Scientist: The target is an archaeal ArnR1-like winged helix-turn-helix domain-containing protein: MKARRVERRSQIKIIADILDAIVKVGDARVTYILTAANLSYDRLQRYLNLLLRQGLILERVENDVKIYSITKKGLDFLREFKRIEEFAKAFGIPV

The starting binder is a nanobody: QLQLVESGGGLVQAGGSLRLSCTASGSTILMGWFRQGPGKEREFVAYIFVRFGLTYYADSVKGRFTISRDNAKNTLYLQMNSLKSEDTAVYYCAAIGRGGSGPLVWGKGTRVTVSS

Computed backbone of the complex, before any changes:
């Protein structure tokens, strides 16, 4: 019997991990988010583009470096996700 | 208090399709479907993260079932295609209300019977 690997997170969990990383430092560079959210560069860029389009994060450039910050909508995502995660854990359902 | 009302259950032939509906009386964070087959424990089917429209499916229904929501009507749908006898169950709507720390709320269920 093969042990189940928890290497594939849901899209919802990946989004939450990216937002948590940004919140933790306030303004985040790509290299920090890569490590904190455990993503490849290509996958992170895809998610960053999605989060920008959905209004969950903002991007600015300081000294030729891209910086990401969370919006109110992004904080709302995290708040609601944590409610879902708590209930999912209590009822044995996946997130 | 948040209340959930399911409809759309019935008898359908294997390979057929059926759409379930669930209307919520109030604002929700999460809505989803669970099912309980004869002699089995209740199992997860699918849910939707309401505000953001993100969905998640149990492996047993992935590709055959589609969860969706009409936000204006506060109504959750489950489109069930390519039905199998193993899908025979009472299907329950479930939700987390937006207000407070309220628990997961359950509907009364709607019966789906898949005949061969």
């Amino acid at each position: 019997m093969k042990a189940r690997r928890v290497e594939r997170r849901s899209q919802i969990k990946i989004i939450a991990d990216i937002l948590d990383a940004i919140v933790k430092v306030g303004d985040a560079r790509v290299t920090y988010i890569l490590t904190a959210a455990n993503l490849s560069y290509d996958r992170l860029q895809r998610y960053l583009n999605l989060l920008l389009r959905q209004g969950l994060i903002l991007e600015r450039v300081e000294n030729d470096v891209k910086i990401y910050s969370i919006t109110k909508k992004g904080l709302d995502f995290l708040r609601e996700f944590k409610r879902i995660e708590e209930f999912a854990k209590a009822f044995g359902i996946p997130v | 208090q948040l209340q959930l009302v399911e409809s759309g259950g019935g008898l359908v032939q294997a390979g057929g399709s059926l759409r379930l509906s669930c209307t919520a009386s109030g604002s929700t964070i999460l809505m989803g479907w669970f099912r309980q087959g004869p002699g089995k424990e209740r199992e997860f089917v699918a849910y939707i993260f309401v505000r953001f429209g993100l969905t998640y499916y149990a492996d047993s229904v992935k590709g055959r079932f589609t969860i969706s929501r009409d936000n204006a009507k506060n109504t959750l749908y489950l489109q069930m295609n390519s039905l199998k006898s193993e899908d025979t169950a009472v299907y329950y709507c479930a939700a987390i209300g937006r207000g407070g720390s309220g628990p997961l709320v359950w509907g009364k269920g709607t019966r789906v019977t898949v005949s061969s």

Where do they meet?

Colleague: Mostly on the target's helices. Its Ile12, Phe77, Phe81, Ile84, Phe87 and Phe91 form a hydrophobic surface, bordered by charged Lys73, Asp76, Glu80 and Arg83 and extended by loop residues Ile93 and Pro94. Numbering is sequential along each chain, with no antibody scheme. All structures and binding outcomes here are computed, and none has been tested experimentally.

Scientist: Is changing the binder's phenylalanine 49 to leucine and serine 101 to valine an improvement?

Colleague: No, a predicted step backward. Phe49 packs against target Ile12, Phe77, Glu80, Phe81 and Ile84; leucine misses Glu80 and Phe81, and binder Arg51 loses its salt bridge to Glu80. Position 101 has little contact either way, so the missing ring is the likelier cause.

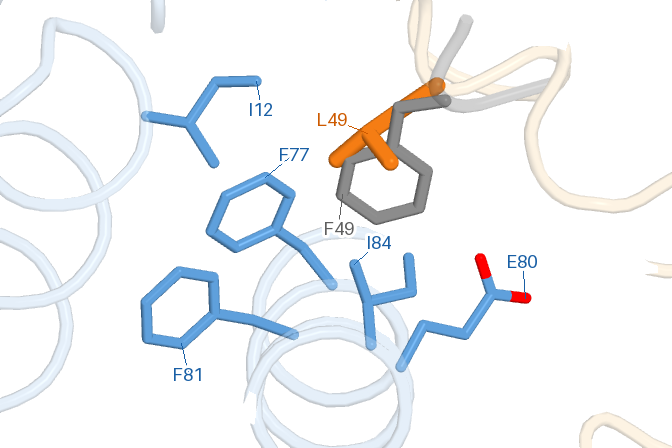
Phenylalanine 49 to leucine, with the old side chain gray, the new one orange, and target Ile12, Phe77, Glu80, Phe81 and Ile84 blue. These views use one predicted model apiece and draw its polar contacts as dashes; the text counts only contacts that most of the models share.

Scientist: Do glycine 99 to aspartate and glycine 102 to arginine weaken or strengthen the association?

Colleague: They strengthen it in the prediction, making this variant the current lead. The contacts don't explain why: position 99 stays off the target, 102 still only grazes target Arg83, and binder Gly100 loses its backbone hydrogen bond to that arginine. Neither substitution can be credited alone.

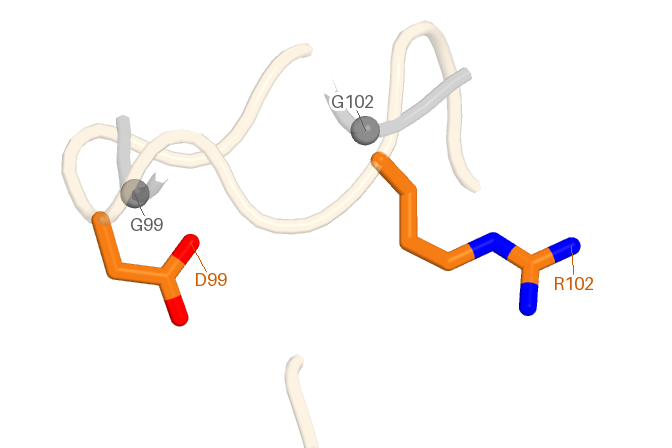
Glycine 99 to aspartate and glycine 102 to arginine, with no target residue close enough to draw.

Scientist: Leucine 54 to valine: keep or toss?

Colleague: Toss; predicted binding worsens sharply. Valine retains target Ile12 and meets Gln11 but loses Phe77, while binder Arg51 loses its bridge to target Asp76. The shorter side chain probably lacks the necessary reach.

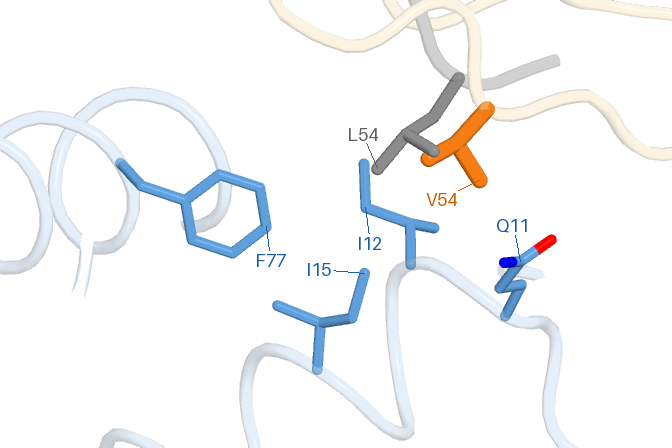
Leucine 54 to valine, beside target Gln11, Ile12, Ile15 and Phe77.

Scientist: Does phenylalanine 52 to leucine reduce the binder's hold?

Colleague: Yes, the modelled hold is greatly reduced. The ring lies against target Leu56, Lys73 and Phe77, whereas leucine meets target Gln54 and Phe77. Binder Arg51 also loses its bridge to target Asp76, and binder Leu54 leaves Phe77, suggesting that the ring helps seat its neighbours.

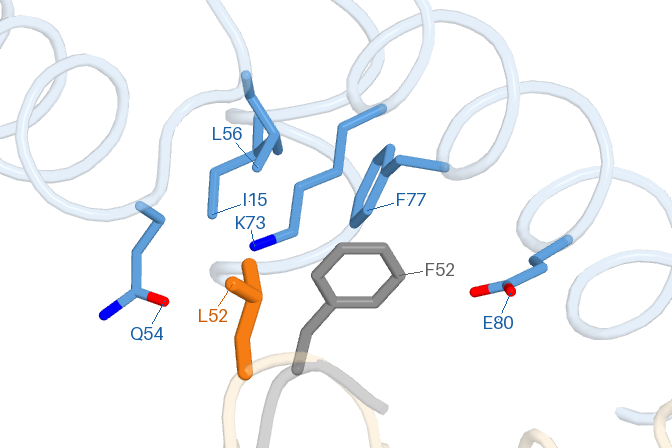
Phenylalanine 52 to leucine, with target residues including Gln54, Leu56, Lys73 and Phe77.

Scientist: Is isoleucine 29 to arginine bad news for binding?

Colleague: Yes, very bad news in the prediction. Isoleucine rests against target Glu80, Arg83 and Ile84. Arginine may suit Ile84 poorly and repel Arg83, but the variant has no reliable bound structure to confirm that.

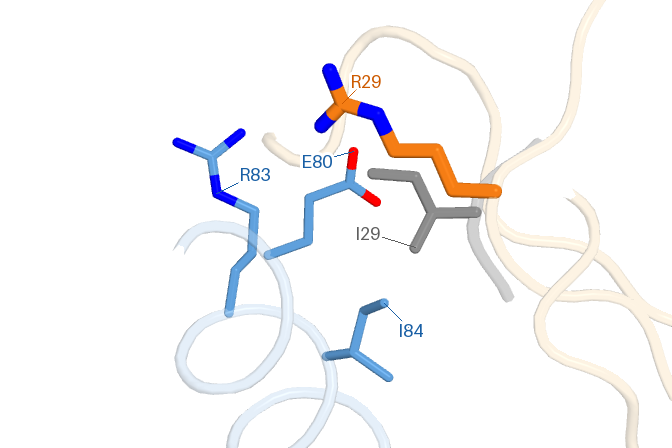
Isoleucine 29 to arginine, beside target Glu80, Arg83 and Ile84.

Scientist: Is isoleucine 29 to histidine, with arginine 51 to asparagine, favourable or unfavourable?

Colleague: Strongly unfavourable, as modelled. The pair removes both the hydrophobic isoleucine and the charge that bridges target Asp76 and Glu80. The binder's placement becomes uncertain, and the two effects can't be separated.

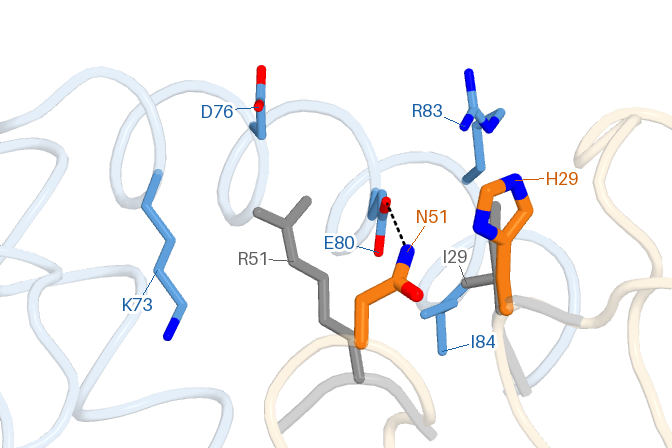
Isoleucine 29 to histidine and arginine 51 to asparagine, with target Lys73, Asp76, Glu80, Arg83 and Ile84.

Scientist: Does glycine 100 to asparagine improve on the current lead?

Colleague: No, they're predicted to be roughly equal, so glycine stays. Asparagine turns a glancing contact with target Arg83 into a hydrogen bond, but that may merely replace bonds to water.

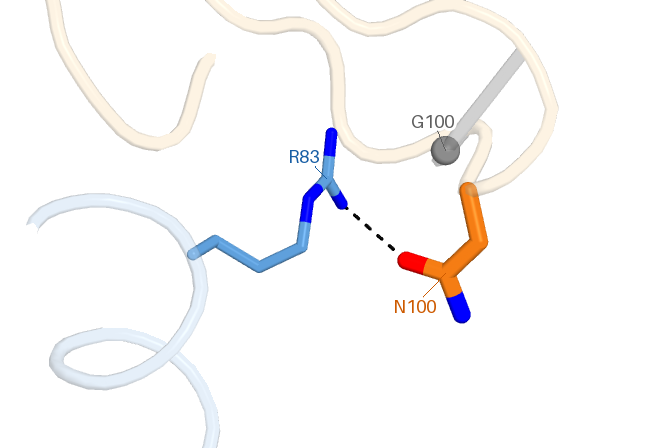
Glycine 100 to asparagine, beside target Arg83.

Scientist: Does tyrosine 47 to leucine weaken or strengthen the association?

Colleague: It's expected to weaken it greatly. In the current lead, tyrosine spans target Ile12 and Ile84. Leucine yields no dependable binding arrangement, suggesting that hydrophobicity without the ring's size and shape isn't enough.

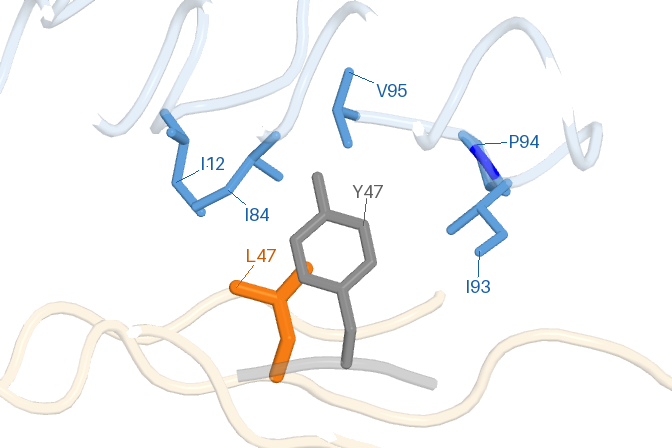
Tyrosine 47 to leucine, with target Ile12, Ile84, Ile93, Pro94 and Val95.

Scientist: Arginine 51 to glutamine plus leucine 104 to alanine: keep or toss?

Colleague: Toss; computed binding is far worse. Glutamine cannot form arginine's salt bridges, and alanine removes most of a side chain resting on target Phe87 and Phe91. Either loss could matter, and the new contacts are too uncertain to read.

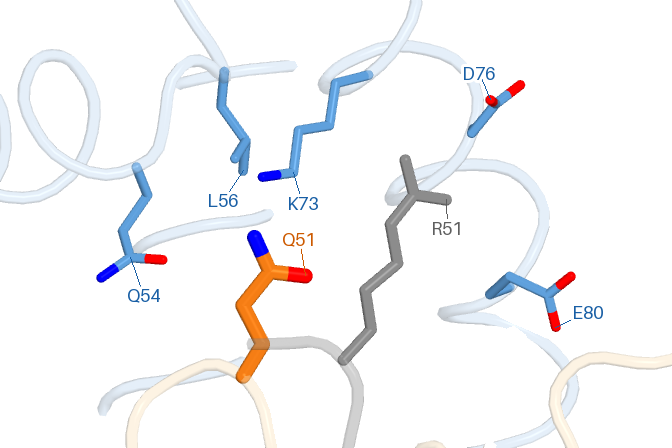
Arginine 51 to glutamine, with target residues including Lys73, Asp76 and Glu80.

Scientist: Do phenylalanine 49 to glutamate and arginine 51 to tyrosine reduce the hold?

Colleague: Yes, the predicted hold drops steeply. Glutamate keeps only target Ile12 and brings charge to a hydrophobic patch. Tyrosine touches target Phe77 and hydrogen-bonds to Glu80, but the salt bridges are gone. Binder Phe52 trades target Lys73 for Ile15, Leu50 and Leu51 without rescuing the pair.

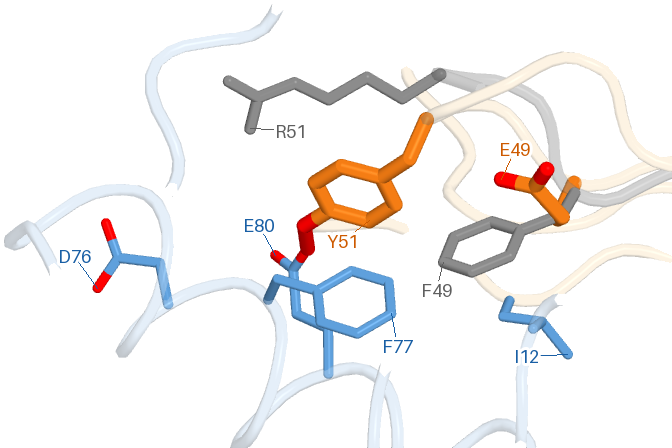
Phenylalanine 49 to glutamate and arginine 51 to tyrosine, with the old binder overlaid on the new pose beside target Ile12, Asp76, Phe77 and Glu80.

Scientist: Is glycine 97 to proline bad news?

Colleague: No, it's good news for predicted binding, and proline joins the current lead. Both residues make a backbone hydrogen bond to target Arg83, so contacts don't explain the gain. Proline may stiffen the loop in a shape suited to binding.

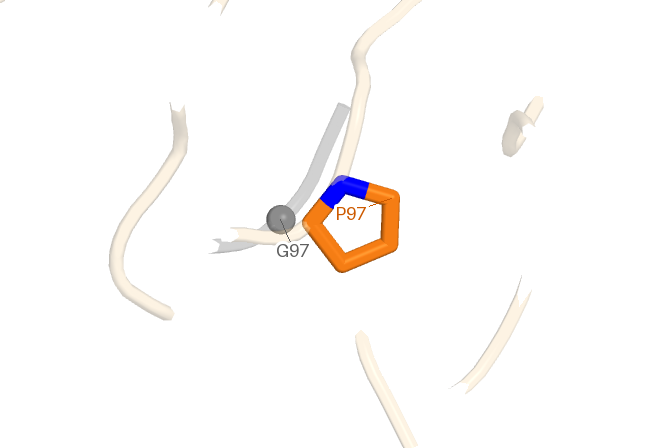
Glycine 97 to proline, with no target residue near enough to show.

Scientist: Is isoleucine 29 to glutamate favourable or unfavourable?

Colleague: Strongly unfavourable in the prediction, with no trustworthy placement of the binder. Glutamate could repel target Glu80, but since arginine also fares badly, losing isoleucine's nonpolar fit against target Ile84 is the simpler inference.

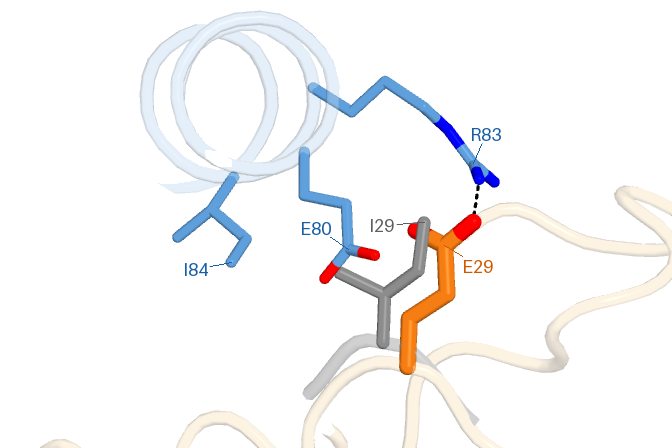
Isoleucine 29 to glutamate, beside target Glu80, Arg83 and Ile84.

Scientist: Is arginine 51 to glutamate an improvement?

Colleague: No, a large predicted step backward. The bridges to target Asp76 and Glu80 give way to one with Lys73, and the binder's aromatic residues shift their packing. This single substitution suggests that the acidic pair needs a positive partner.

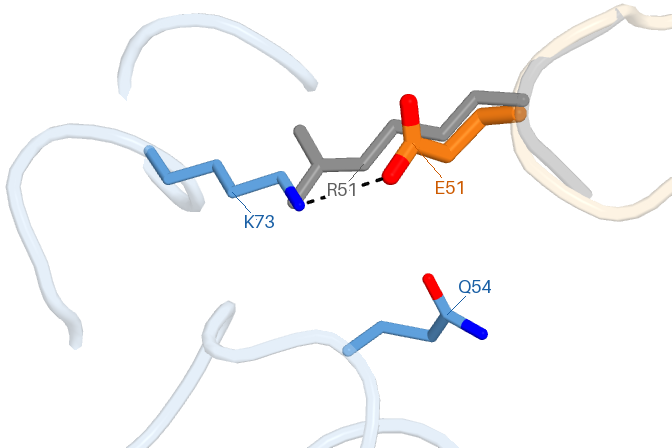
Arginine 51 to glutamate, with the old binder overlaid on the new pose beside target Gln54 and Lys73.

Scientist: Does leucine 54 to phenylalanine weaken or strengthen the association?

Colleague: It strengthens the modelled association and is carried forward. In the current lead, leucine touches target Ile12, Ile15 and Phe77. Phenylalanine keeps those and adds target Gln11, Leu50 and Gln54, although binder Tyr47 leaves target Ile84. Taken with valine's result, this suggests a space that a larger hydrophobic side chain fills better.

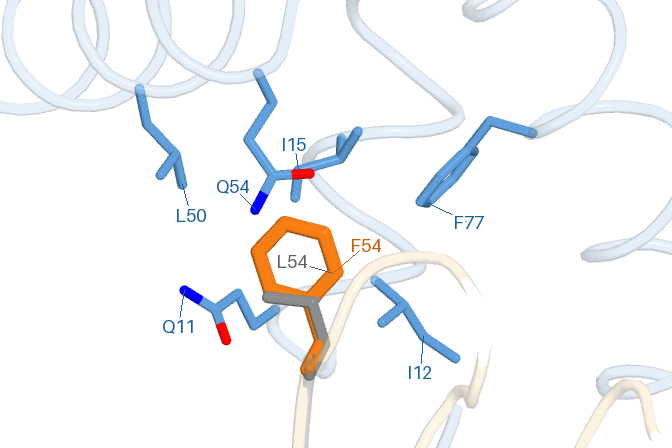
Leucine 54 to phenylalanine, among target Gln11, Ile12, Ile15, Leu50, Gln54 and Phe77.

Scientist: Threonine 55 to serine with arginine 102 to aspartate: keep or toss?

Colleague: Toss; predicted binding worsens. Position 55 has no lasting contact before or after, and either residue at 102 only brushes target Arg83. The contacts leave this unexplained.

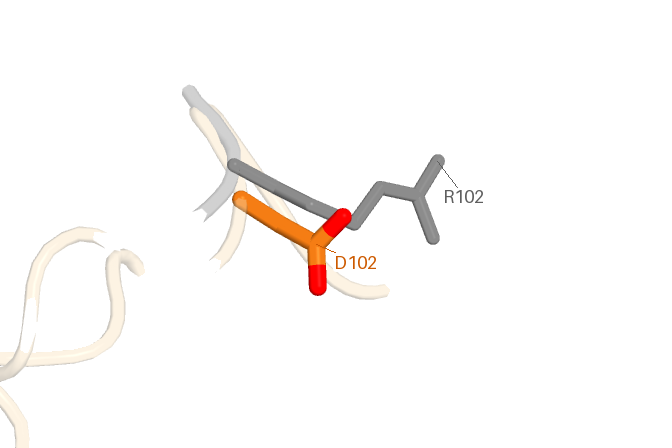
Arginine 102 to aspartate, with no target residue within drawing range.

Scientist: With binder Phe54 in place, does phenylalanine 52 to leucine reduce the hold?

Colleague: Yes, the computed hold again falls sharply. Leucine touches target Gln54 and Phe77 but gives up Leu56, Lys73 and the backbone hydrogen bond that Phe52 now makes to Gln54. Binder Tyr47 and Phe49 lose packing too, so the neighbouring ring apparently cannot compensate.

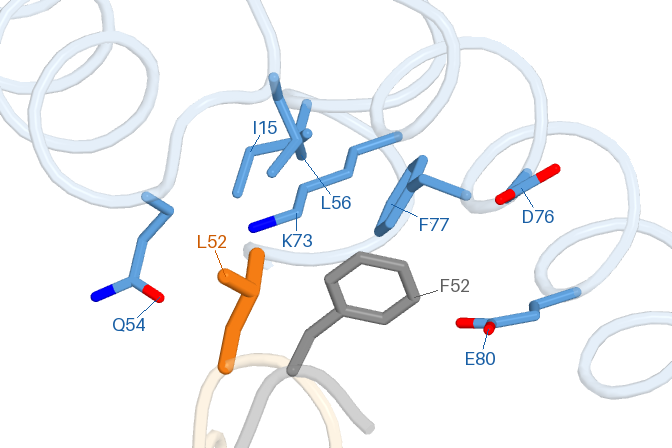
Phenylalanine 52 to leucine, near target residues including Gln54, Leu56, Lys73 and Phe77.

Scientist: Is phenylalanine 52 to alanine bad news?

Colleague: Yes, very bad news for modelled binding. Alanine sits against target Asp76 and Phe77, with a backbone hydrogen bond to Glu80. Binder Thr55 gains hydrogen bonds to target Gln54, but binder Phe34, Phe44 and Phe49 all lose hydrophobic contacts. The binder seems to settle differently without the ring.

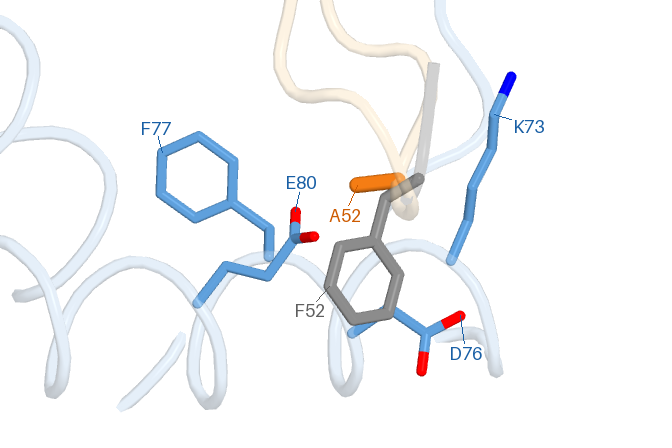
Phenylalanine 52 to alanine, with the old binder overlaid on the new pose beside target Lys73, Asp76, Phe77 and Glu80.

Scientist: Is phenylalanine 49 to leucine, by itself, favourable or unfavourable?

Colleague: Unfavourable, as predicted. Of the ring's partners, leucine keeps only target Ile84. Binder Ile29 slips off Ile84 and binder Arg51 loses its bridge to target Glu80. This supports blaming the lost ring in the earlier paired variant.

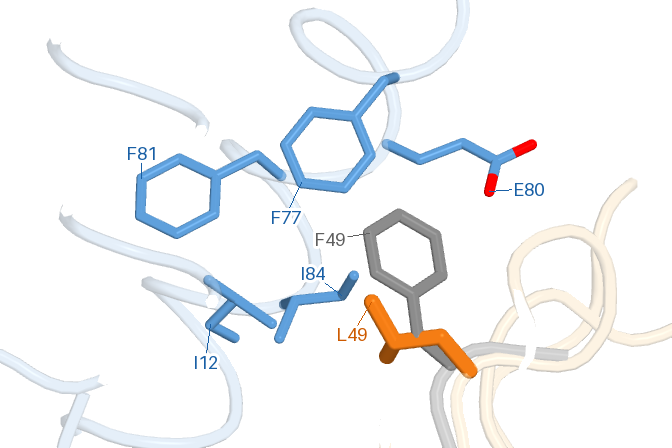
Phenylalanine 49 to leucine, among target Ile12, Phe77, Glu80, Phe81 and Ile84.

Scientist: Does isoleucine 29 to arginine, with proline 97 to alanine, improve on the current lead?

Colleague: No, it's a large step backward in the prediction. Arginine forms a salt bridge with target Glu80, but loses Ile84 and sits near the like charge of Arg83. Alanine loses proline's backbone hydrogen bond to Arg83. Both may contribute, though this arginine is damaging alone in an earlier variant.

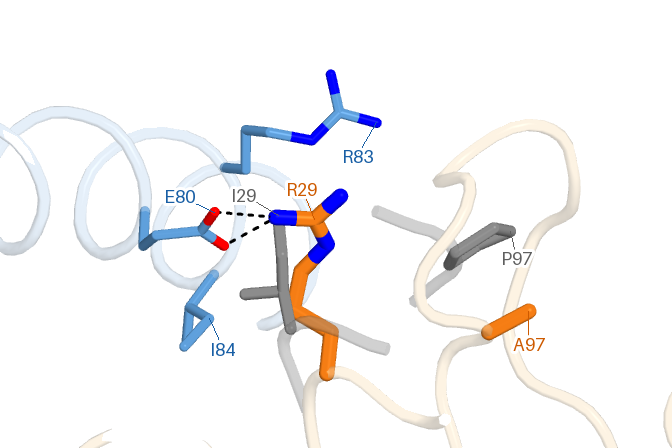
Isoleucine 29 to arginine and proline 97 to alanine, with target Glu80, Arg83 and Ile84.

Scientist: Which design is best overall?

Colleague: The one combining leucine 54 to phenylalanine, glycine 97 to proline, glycine 99 to aspartate and glycine 102 to arginine. It's predicted to bind far better than the starting nanobody, with a confidently modelled interface.

Its sequence is: QLQLVESGGGLVQAGGSLRLSCTASGSTILMGWFRQGPGKEREFVAYIFVRFGFTYYADSVKGRFTISRDNAKNTLYLQMNSLKSEDTAVYYCAAIPRDGSRPLVWGKGTRVTVSS

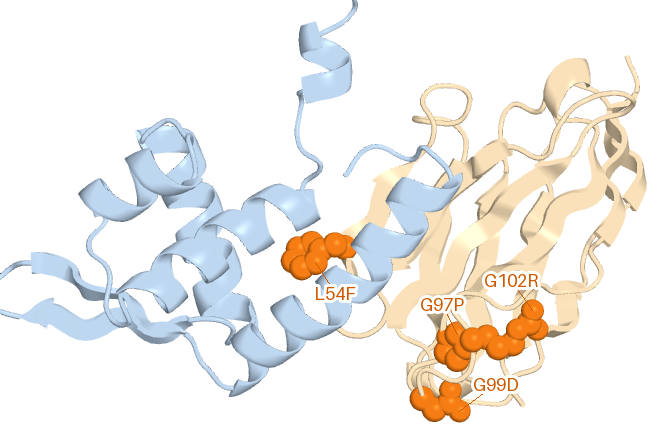
The whole final complex, with the target pale blue, the binder pale orange and side chains that differ from the start as orange spheres.

Scientist: What does this target want from a binder?

Colleague: The predictions favour aromatic side chains over the target's hydrophobic surface around Ile12 and Phe77: tyrosine at binder position 47 and phenylalanine at 49, 52 and 54. Beside them, they favour a nonpolar Ile29 against target Ile84, and a positive Arg51 bridging target Asp76 and Glu80. Binder Phe34, Leu104 and Trp106 cover the region around target Phe87 and Phe91, though none is varied alone.

In the binder's long loop, they favour Pro97 and the pairing of Asp99 with Arg102, possibly for loop shape, since these add no direct contact.

They argue against shrinking the aromatic residues, putting either charge at 29, or reversing the charge at 51. A new hydrogen bond or salt bridge isn't enough in these models when it comes at the expense of the existing hydrophobic fit.